Researcher: What is the target, and where does the binder sit?

Modeller: The target is a sulfotransferase family protein from Pseudomonadota. The site spans helices and loops that mix charged and aromatic side chains. Every structure and outcome here is a computed prediction, unconfirmed by experiment.

Researcher: The target sequence is: MVISHRHRFLYFVVPKSASATLRESLSPSVDIGWPVSRYVQHQTVRQFLGDEHAGRFDDYFKFTFVRNPYDRLYSGYLQDRFAAENFPRWKVAKQPVFDAIGDDFARYFHEHVAHADIRSDWRWICFCPMTEFACRDGEPTMDFVGRAEHLVEDMTRLGERLGITLDKAPDKNVRTGLCTTQPKYLDRYDRATVALVNRLYREDFTLFGYEMFDPADFPARVEPLVAEAS

The starting design, a 76-residue minibinder, is: MLYQTPKGNVFNLTSDEMEEFYNMIKKKGGDPFKTLKIFLYKIMPDKSSEELIEDIIEDEFAPEYIFFDLFDKYGL

Predicted complex (target, then binder):
């Protein structure tokens, strides 16, 4: 969670929601003070409201940013693979899984994510529903919800609400060719995985206005990617 | 980008510093924590920064946040 006492805001940081870019632009507005060490980077609304000091922030402007649920969950899978390769505690938690399944998002999701405590287990933080960062028991708590897909526009609107200027880093990723097919992250989704994501993350789609795809429009199986030497 | 350790120490990594660190990780292909230590001593060479660098490196969670931000920004 990011706090500004000077600008009186709370930012609930959804994992894999382009948060690094937004946090970089917010860095001049972030106050170093009490209680910065009290809250975690990906603090949920439930965890925050359970804190005895939460009432001190009742009049703060509360916001979050969200991302397409299919895109975010695949990005979380890629982060879990990266973490298992590079961090001792993540290697202990995750490497046996990747040794067994290889680079297979569908198996990772159906065999592990679907059975995990995605709301409370630190090992599954990238798969925590975005509603946990925006709601208490289904009740909206945010003054503003931006979208990663409209980052520049929504950062401008947020800055107007906060009375600050938010600068985005220059977009250096210029697409030189048009892809006439679906976004690349959807290539990793089979019919069963779309159906399961639609069920487990239904409120992420409905509350934030993302389209739930019809599982029937997806292949019955996607071939696993070739495992790289790790 | 502003980071805080559990001991309450604060440090900033600029966009250029984040890009430099990313390029060091790509080139070495080795232990990212050793690479982070080398990088921090490079950007904070003063002896007065040694206690801060030790706090950053010994805090398992603070180094992971730097690496996850690199992953988000550069797609490691």
């Amino acid at each position: 969670m990011v706090i500004s006492h000077r600008h009186r805001f709370l930012y609930f940081v959804v994992p894999k929601s382009a948060s690094a870019t937004l946090r970089e632009s917010l860095s001049p507005s972030v106050d170093i003070g009490w209680p910065v060490s009290r809250y975690v980077q990906h603090q949920t609304v439930r965890q925050f409201l359970g804190d005895e000091h939460a009432g001190r922030f009742d009049d703060y402007f509360k916001f979050t940013f969200v991302r397409n649920p299919y895109d975010r969950l695949y990005s979380g899978y890629l982060q879990d693979r990266f973490a298992a390769e590079n961090f001792p505690r993540w290697k202990v938690a995750k490497q046996p899984v990747f040794d067994a399944i290889g680079d297979d998002f569908a198996r990772y999701f159906h065999e592990h994510v679907a059975h995990a405590d995605i709301r409370s287990d630190w090992r599954w933080i990238c798969f925590c529903p975005m509603t946990e960062f925006a709601c208490r028991d289904g009740e909206p708590t945010m003054d503003f919800v931006g979208r990663a897909e409209h980052l520049v526009e929504d950062m401008t609107r947020l800055g107007e609400r906060l009375g600050i200027t938010l600068d985005k880093a220059p977009d250096k990723n210029v697409r030189t060719g048009l892809c006439t097919t679906q976004p690349k992250y959807l290539d990793r989704y089979d019919r069963a995985t779309v159906a399961l994501v639609n069920r487990l993350y239904r409120e992420d789609f409905t509350l934030f206005g993302y389209e739930m795809f019809d599982p029937a429009d997806f292949p019955a199986r996607v071939e696993p990617l070739v495992a790289e030497a790790s | 980008m502003l980071y805080q350790t559990p001991k309450g120490n604060v440090f900033n990594l600029t966009s250029d510093e984040m890009e430099e660190f990313y390029n060091m990780i790509k080139k070495k292909g080795g232990d990212p924590f050793k690479t982070l230590k080398i990088f921090l001593y490079k950007i904070m060479p003063d002896k007065s920064s040694e206690e801060l660098i030790e706090d950053i490196i010994e805090d398992e969670f603070a180094p992971e946040y730097i690496f996850f931000d690199l992953f988000d920004k550069y797609g490691l």

The first trial is M1N+F71N. Binder M1, in the first strand, rests against target A20, R23 and E24. Binder F71, in the fourth helix, meets target K16, L78, Q79 and F82. Is this version a better binder than the start?

Modeller: No, it is predicted to be poorer, so the starting design stays. The complex is too uncertain to read contacts from. Asparagine probably covers less surface than these larger nonpolar side chains, but neither edit can be blamed alone.

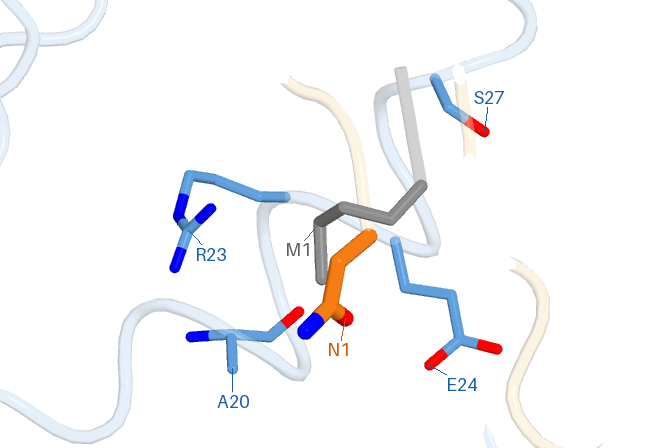
Binder edit M1N near target A20, R23, E24 and S27, with the old side chain gray, the new one orange and target residues blue. Only one of the repeated predictions is pictured each time, with dashes for its possible hydrogen bonds; the text counts only contacts that most of the models share.

Researcher: Binder F61, in a loop, lies against target R89. Does F61E leave binding better or worse?

Modeller: Better, by prediction, so this becomes the best design so far. Glutamate still lies against R89 and adds a salt bridge, which likely explains the gain. Nearby, binder P32 replaces F33 against target F87, and binder E64 settles against target W90.

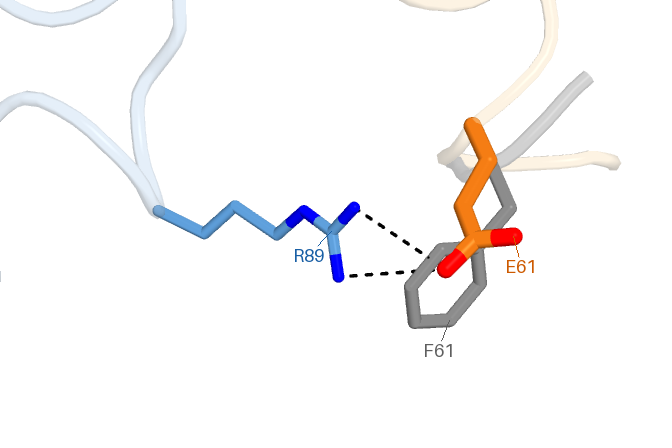
Binder edit F61E beside target R89.

Researcher: Binder D16, in the first helix, has no steady target contact. Binder D69, in the fourth, touches target A20 and forms a salt bridge with R23. How would D16R+D69W change engagement?

Modeller: It weakens predicted engagement, and both edits are dropped. Binder R16 finds no steady partner, while W69 lies on target A20, R23 and E24 without the salt bridge. The pose shifts, and binder M1 loses those same residues. The tryptophan may crowd out methionine as well as costing a charge pair, though D16R could contribute.

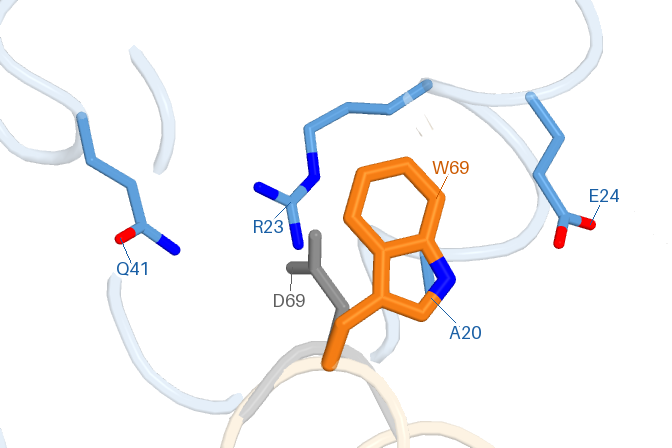
Binder edit D69W with target A20, R23, E24 and Q41.

Researcher: Binder F33, in the second helix, touches target P88. Binder E64, in the fourth, nestles against target F87, R89 and W90, with a salt bridge to R89 and a hydrogen bond to W90. Which way does F33N+E64D shift affinity?

Modeller: Downward; predicted affinity drops sharply, so neither edit stays. Binder N33 has no steady contact, and D64 keeps the salt bridge and hydrogen bond but loses the packing. New contacts from binder D16, E19 and Y74 to target K172 do not compensate. Aspartate may be too short to fit snugly, but losing the F33 ring could matter too.

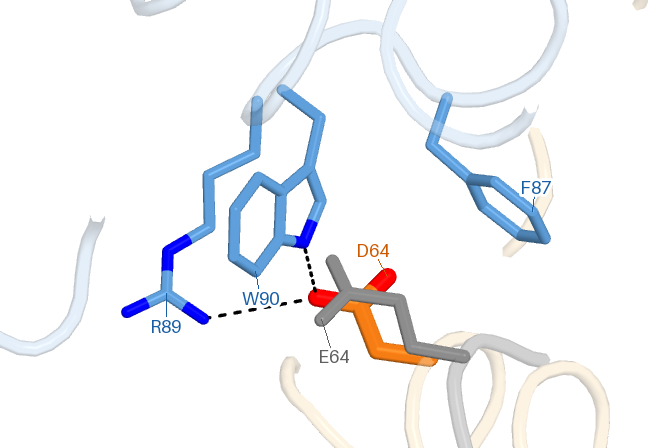
Binder edit E64D with target F87, R89 and W90.

Researcher: Binder E19, in the first helix, has no steady contact, while F71 sits against target L78, Q79 and F82. Is E19D+F71Y a gain or a loss?

Modeller: A predicted loss, so the pair is set aside. Binder D19 gains a salt bridge to target K172, while Y71 keeps target L78 and F82 but loses Q79. The added hydroxyl may suit this largely nonpolar patch poorly, although its effect is not isolated.

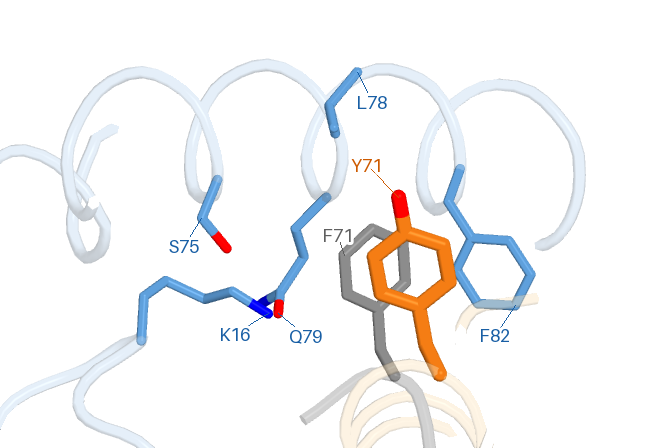
Binder edit F71Y with target K16, L78, Q79 and F82.

Researcher: Binder Y65, in the fourth helix, leans on target Q41. Assume Y65N is introduced. Is binding predicted to drop?

Modeller: No, it is predicted to stay level, and the edit is not adopted. Binder N65 only grazes Q41, and binder E61 loses its salt bridge to target R89. The tyrosine ring seems to contribute little.

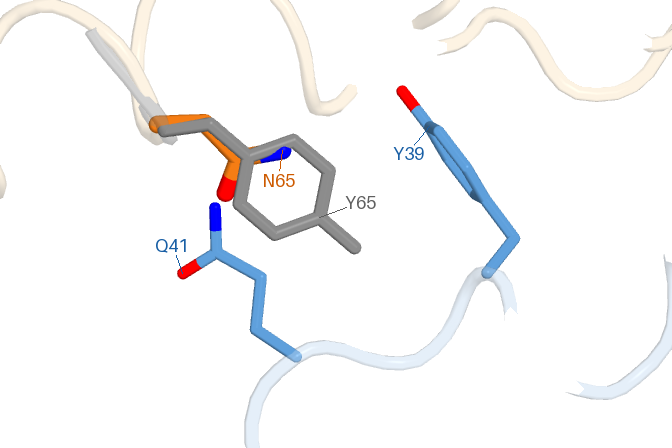
Binder edit Y65N near target Y39 and Q41.

Researcher: Binder I25, in the first helix, touches target F82, and binder E64 holds target F87, R89 and W90. Is the I25H+E64W version a better binder than the best design so far?

Modeller: No, it is predicted to be far poorer and is discarded. Binder H25 just brushes target N86. Binder W64 touches only target F87, giving up the salt bridge and hydrogen bond. A bulky neutral ring probably cannot replace the carboxylate, though the lost I25 contact may add to the cost.

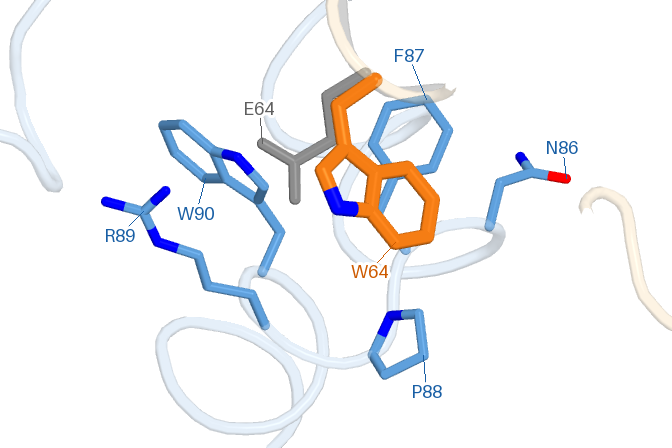
Binder edit E64W with target N86, F87, P88, R89 and W90.

Researcher: Binder P6, in a loop, skims target S37. Binder P32, in the second helix, meets target N86 and F87. Tell me whether P6K+P32L leaves binding better or worse.

Modeller: Better in the prediction, and both edits are carried forward. Binder K6 hardly reaches target R38, and binder L32 keeps only N86. Binder F33 regains target F87, and binder E60 takes over against target R89 as E61 loses its packing and salt bridge. These contacts do not clearly explain the gain. Replacing prolines might ease backbone strain.

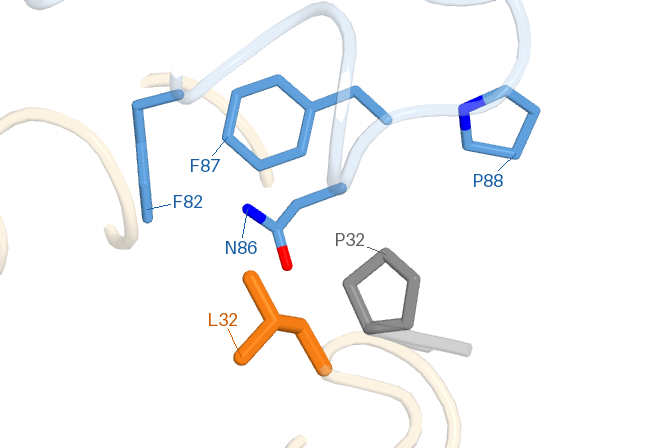
Binder edit P32L with target F82, N86, F87 and P88.

Researcher: Binder L2, in the first strand, lies on target S27 and V30. Binder E64 still touches target F87 and bonds with R89 and W90. How would L2A+E64I change engagement?

Modeller: It greatly weakens modelled engagement, so neither edit is kept. Binder A2 has a backbone hydrogen bond to S27 but loses the packing. Binder I64 touches F87 and W90 without any polar bond, and both it and binder E60 lose R89. Nonpolar contact alone seems insufficient at position 64, though trimming L2 may also hurt.

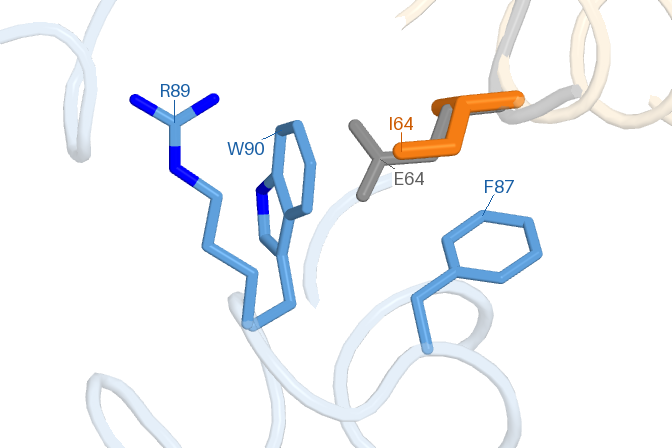
Binder edit E64I with target F87, R89 and W90.

Researcher: Binder I25 now has no steady contact, and Y65 still leans on target Q41. Predict the direction in which I25V+Y65D shifts affinity.

Modeller: Neither direction; computed affinity is about unchanged, and the best design so far stands. Binder V25 has no steady contact either, D65 scarcely meets target Q41, and binder Q4 gains packing and a hydrogen bond with target V36. Position 65 again looks tolerant, although the Q4 contacts could mask a small cost.

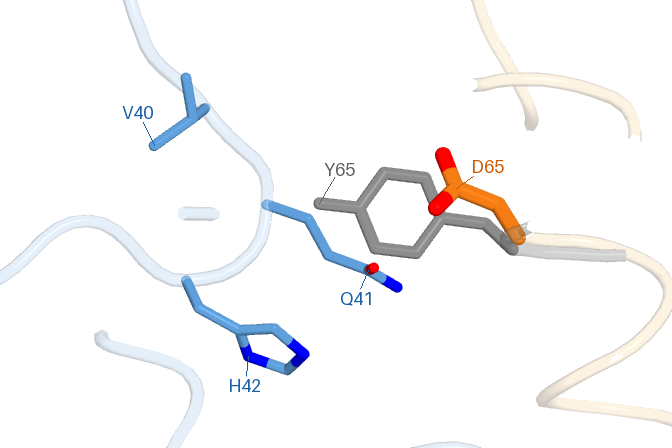
Binder edit Y65D near target V40, Q41 and H42.

Researcher: Binder L2 touches target S27 and V30, and binder Y65 touches target Q41. Binder F68, in the fourth helix, sits among target Q79, F82, A83, F87 and W90. Is L2W+Y65N+F68L a gain or a loss?

Modeller: A predicted gain, and all three edits are kept. Binder W2 retains leucine's contacts, reaches target I32 and hydrogen bonds to the S27 backbone. Binder N65 hydrogen bonds to Q41. Binder L68 keeps Q79, F82 and F87, while its neighbour F67 loses target F82. The new hydrogen bonds may help, or leucine may fit the aromatic patch more comfortably. Y65N alone makes little difference in the earlier design, so the credit stays with the combination.

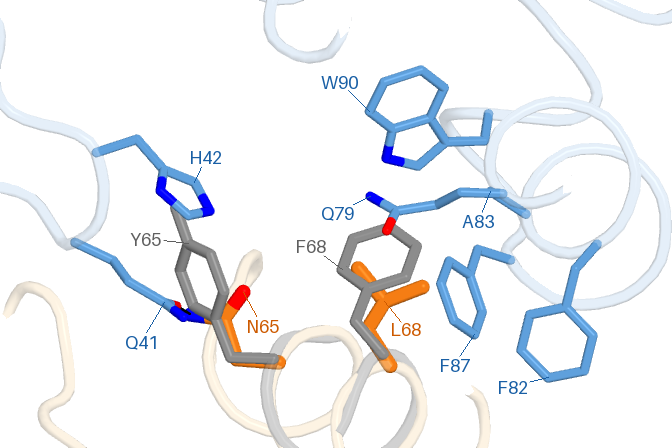
Binder edits F68L+Y65N with target Q41, Q79, F82, A83, F87 and W90.

Researcher: Binder M18 and F21, in the first helix, make no steady target contact. Assume M18L+F21L is introduced. Is binding predicted to drop?

Modeller: No, it is predicted to rise, making this the best design so far. Neither leucine has a steady target contact, so the interface offers no explanation. Better packing within the binder is one possibility.

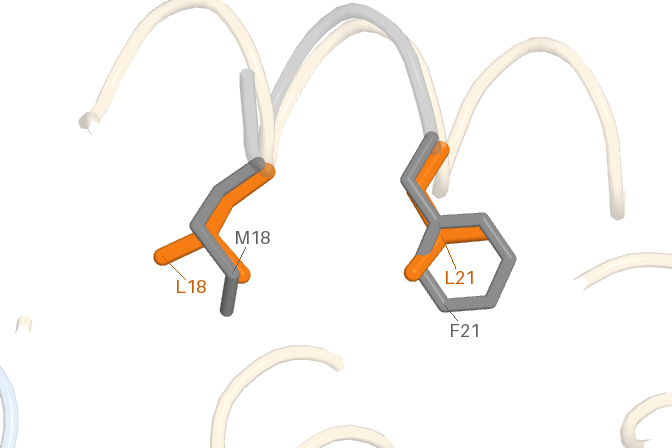
Binder edits M18L+F21L, with no target residue close enough to be drawn.

Researcher: Binder V10, in the second strand, touches target I32. Binder S15, in the first helix, hydrogen bonds to target E24. Does V10W+S15H make a better binder?

Modeller: No, the prediction is a poorer one, so V10 and S15 remain. Binder W10 spreads over target I32, V36 and S37. Binder H15 keeps the hydrogen bond, presses against target E24 and D171, and bonds to the P170 backbone. The added contacts do not explain the loss; perhaps the larger side chains introduce strain.

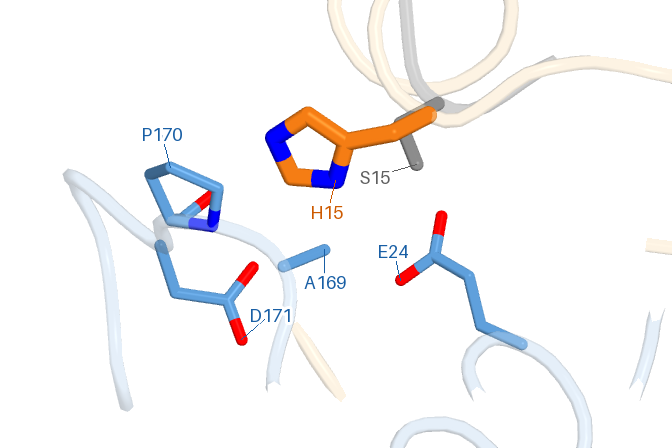
Binder edit S15H with target E24, A169, P170 and D171.

Researcher: Binder W2 covers target S27, V30 and I32 and hydrogen bonds to the S27 backbone. Does W2V leave binding better or worse?

Modeller: Neither; predicted binding looks about equal, and W2 stays. Valine loses I32 but still touches S27 and V30, with a backbone hydrogen bond to S27. A modest nonpolar side chain appears to be enough here.

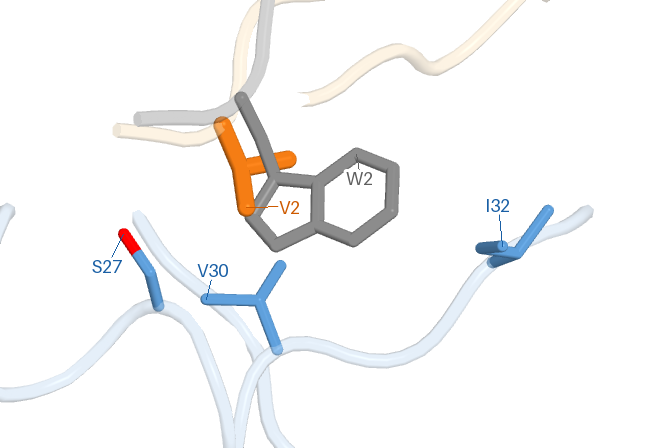
Binder edit W2V with target S27, V30 and I32.

Researcher: Binder M1 rests against target A20, R23 and E24. How would M1E change engagement?

Modeller: It weakens predicted engagement, so methionine stays. Glutamate touches R23 and forms a salt bridge with it, but loses A20 and E24. Broad nonpolar contact probably matters more here than a charge pair, and target E24 may repel the new carboxylate.

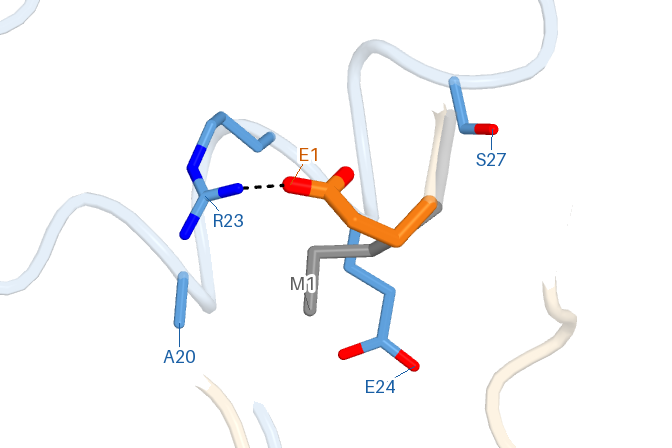
Binder edit M1E with target A20, R23, E24 and S27.

Researcher: Which design is best overall?

Modeller: The one carrying L2W+P6K+M18L+F21L+P32L+F61E+Y65N+F68L. It is predicted to bind far better than the start, with a confidently modelled interface. Its sequence is: MWYQTKKGNVFNLTSDELEELYNMIKKKGGDLFKTLKIFLYKIMPDKSSEELIEDIIEDEEAPENIFLDLFDKYGL

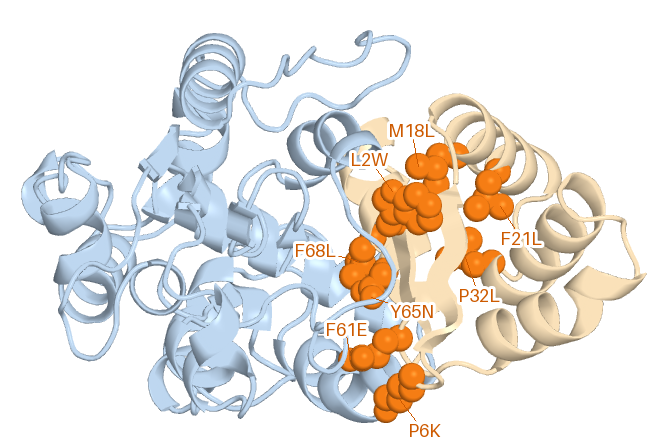
The whole final complex, with the target pale blue, the binder pale orange and side chains that differ from the start as orange spheres.

Researcher: What does this target want from a binder?

Modeller: The predictions favor an interface built around the binder's fourth helix. Glutamate at position 64 combines packing with polar bonds to target R89 and W90; every replacement fares far worse, though always alongside another edit. Nonpolar binder F67, L68 and F71 cover the patch formed by target L78, Q79, F82 and F87. Binder D69, D72 and K73 pair with target R23, K16 and E24 respectively, although none is tested alone.

In the binder's first strand, the predictions favor methionine at position 1 and a nonpolar residue at position 2, where valine does about as well as tryptophan. Position 65 tolerates smaller polar side chains. Leucines at 18 and 21 are favored as a pair despite lacking steady target contacts, and so is P6K+P32L, whose contacts explain little.

The predictions argue against glutamate at binder position 1. Less certainly, since the edits come in pairs, they also argue against added polarity at 71 and bulky rings at 10, 15 or 69, even where those rings reach more of the target.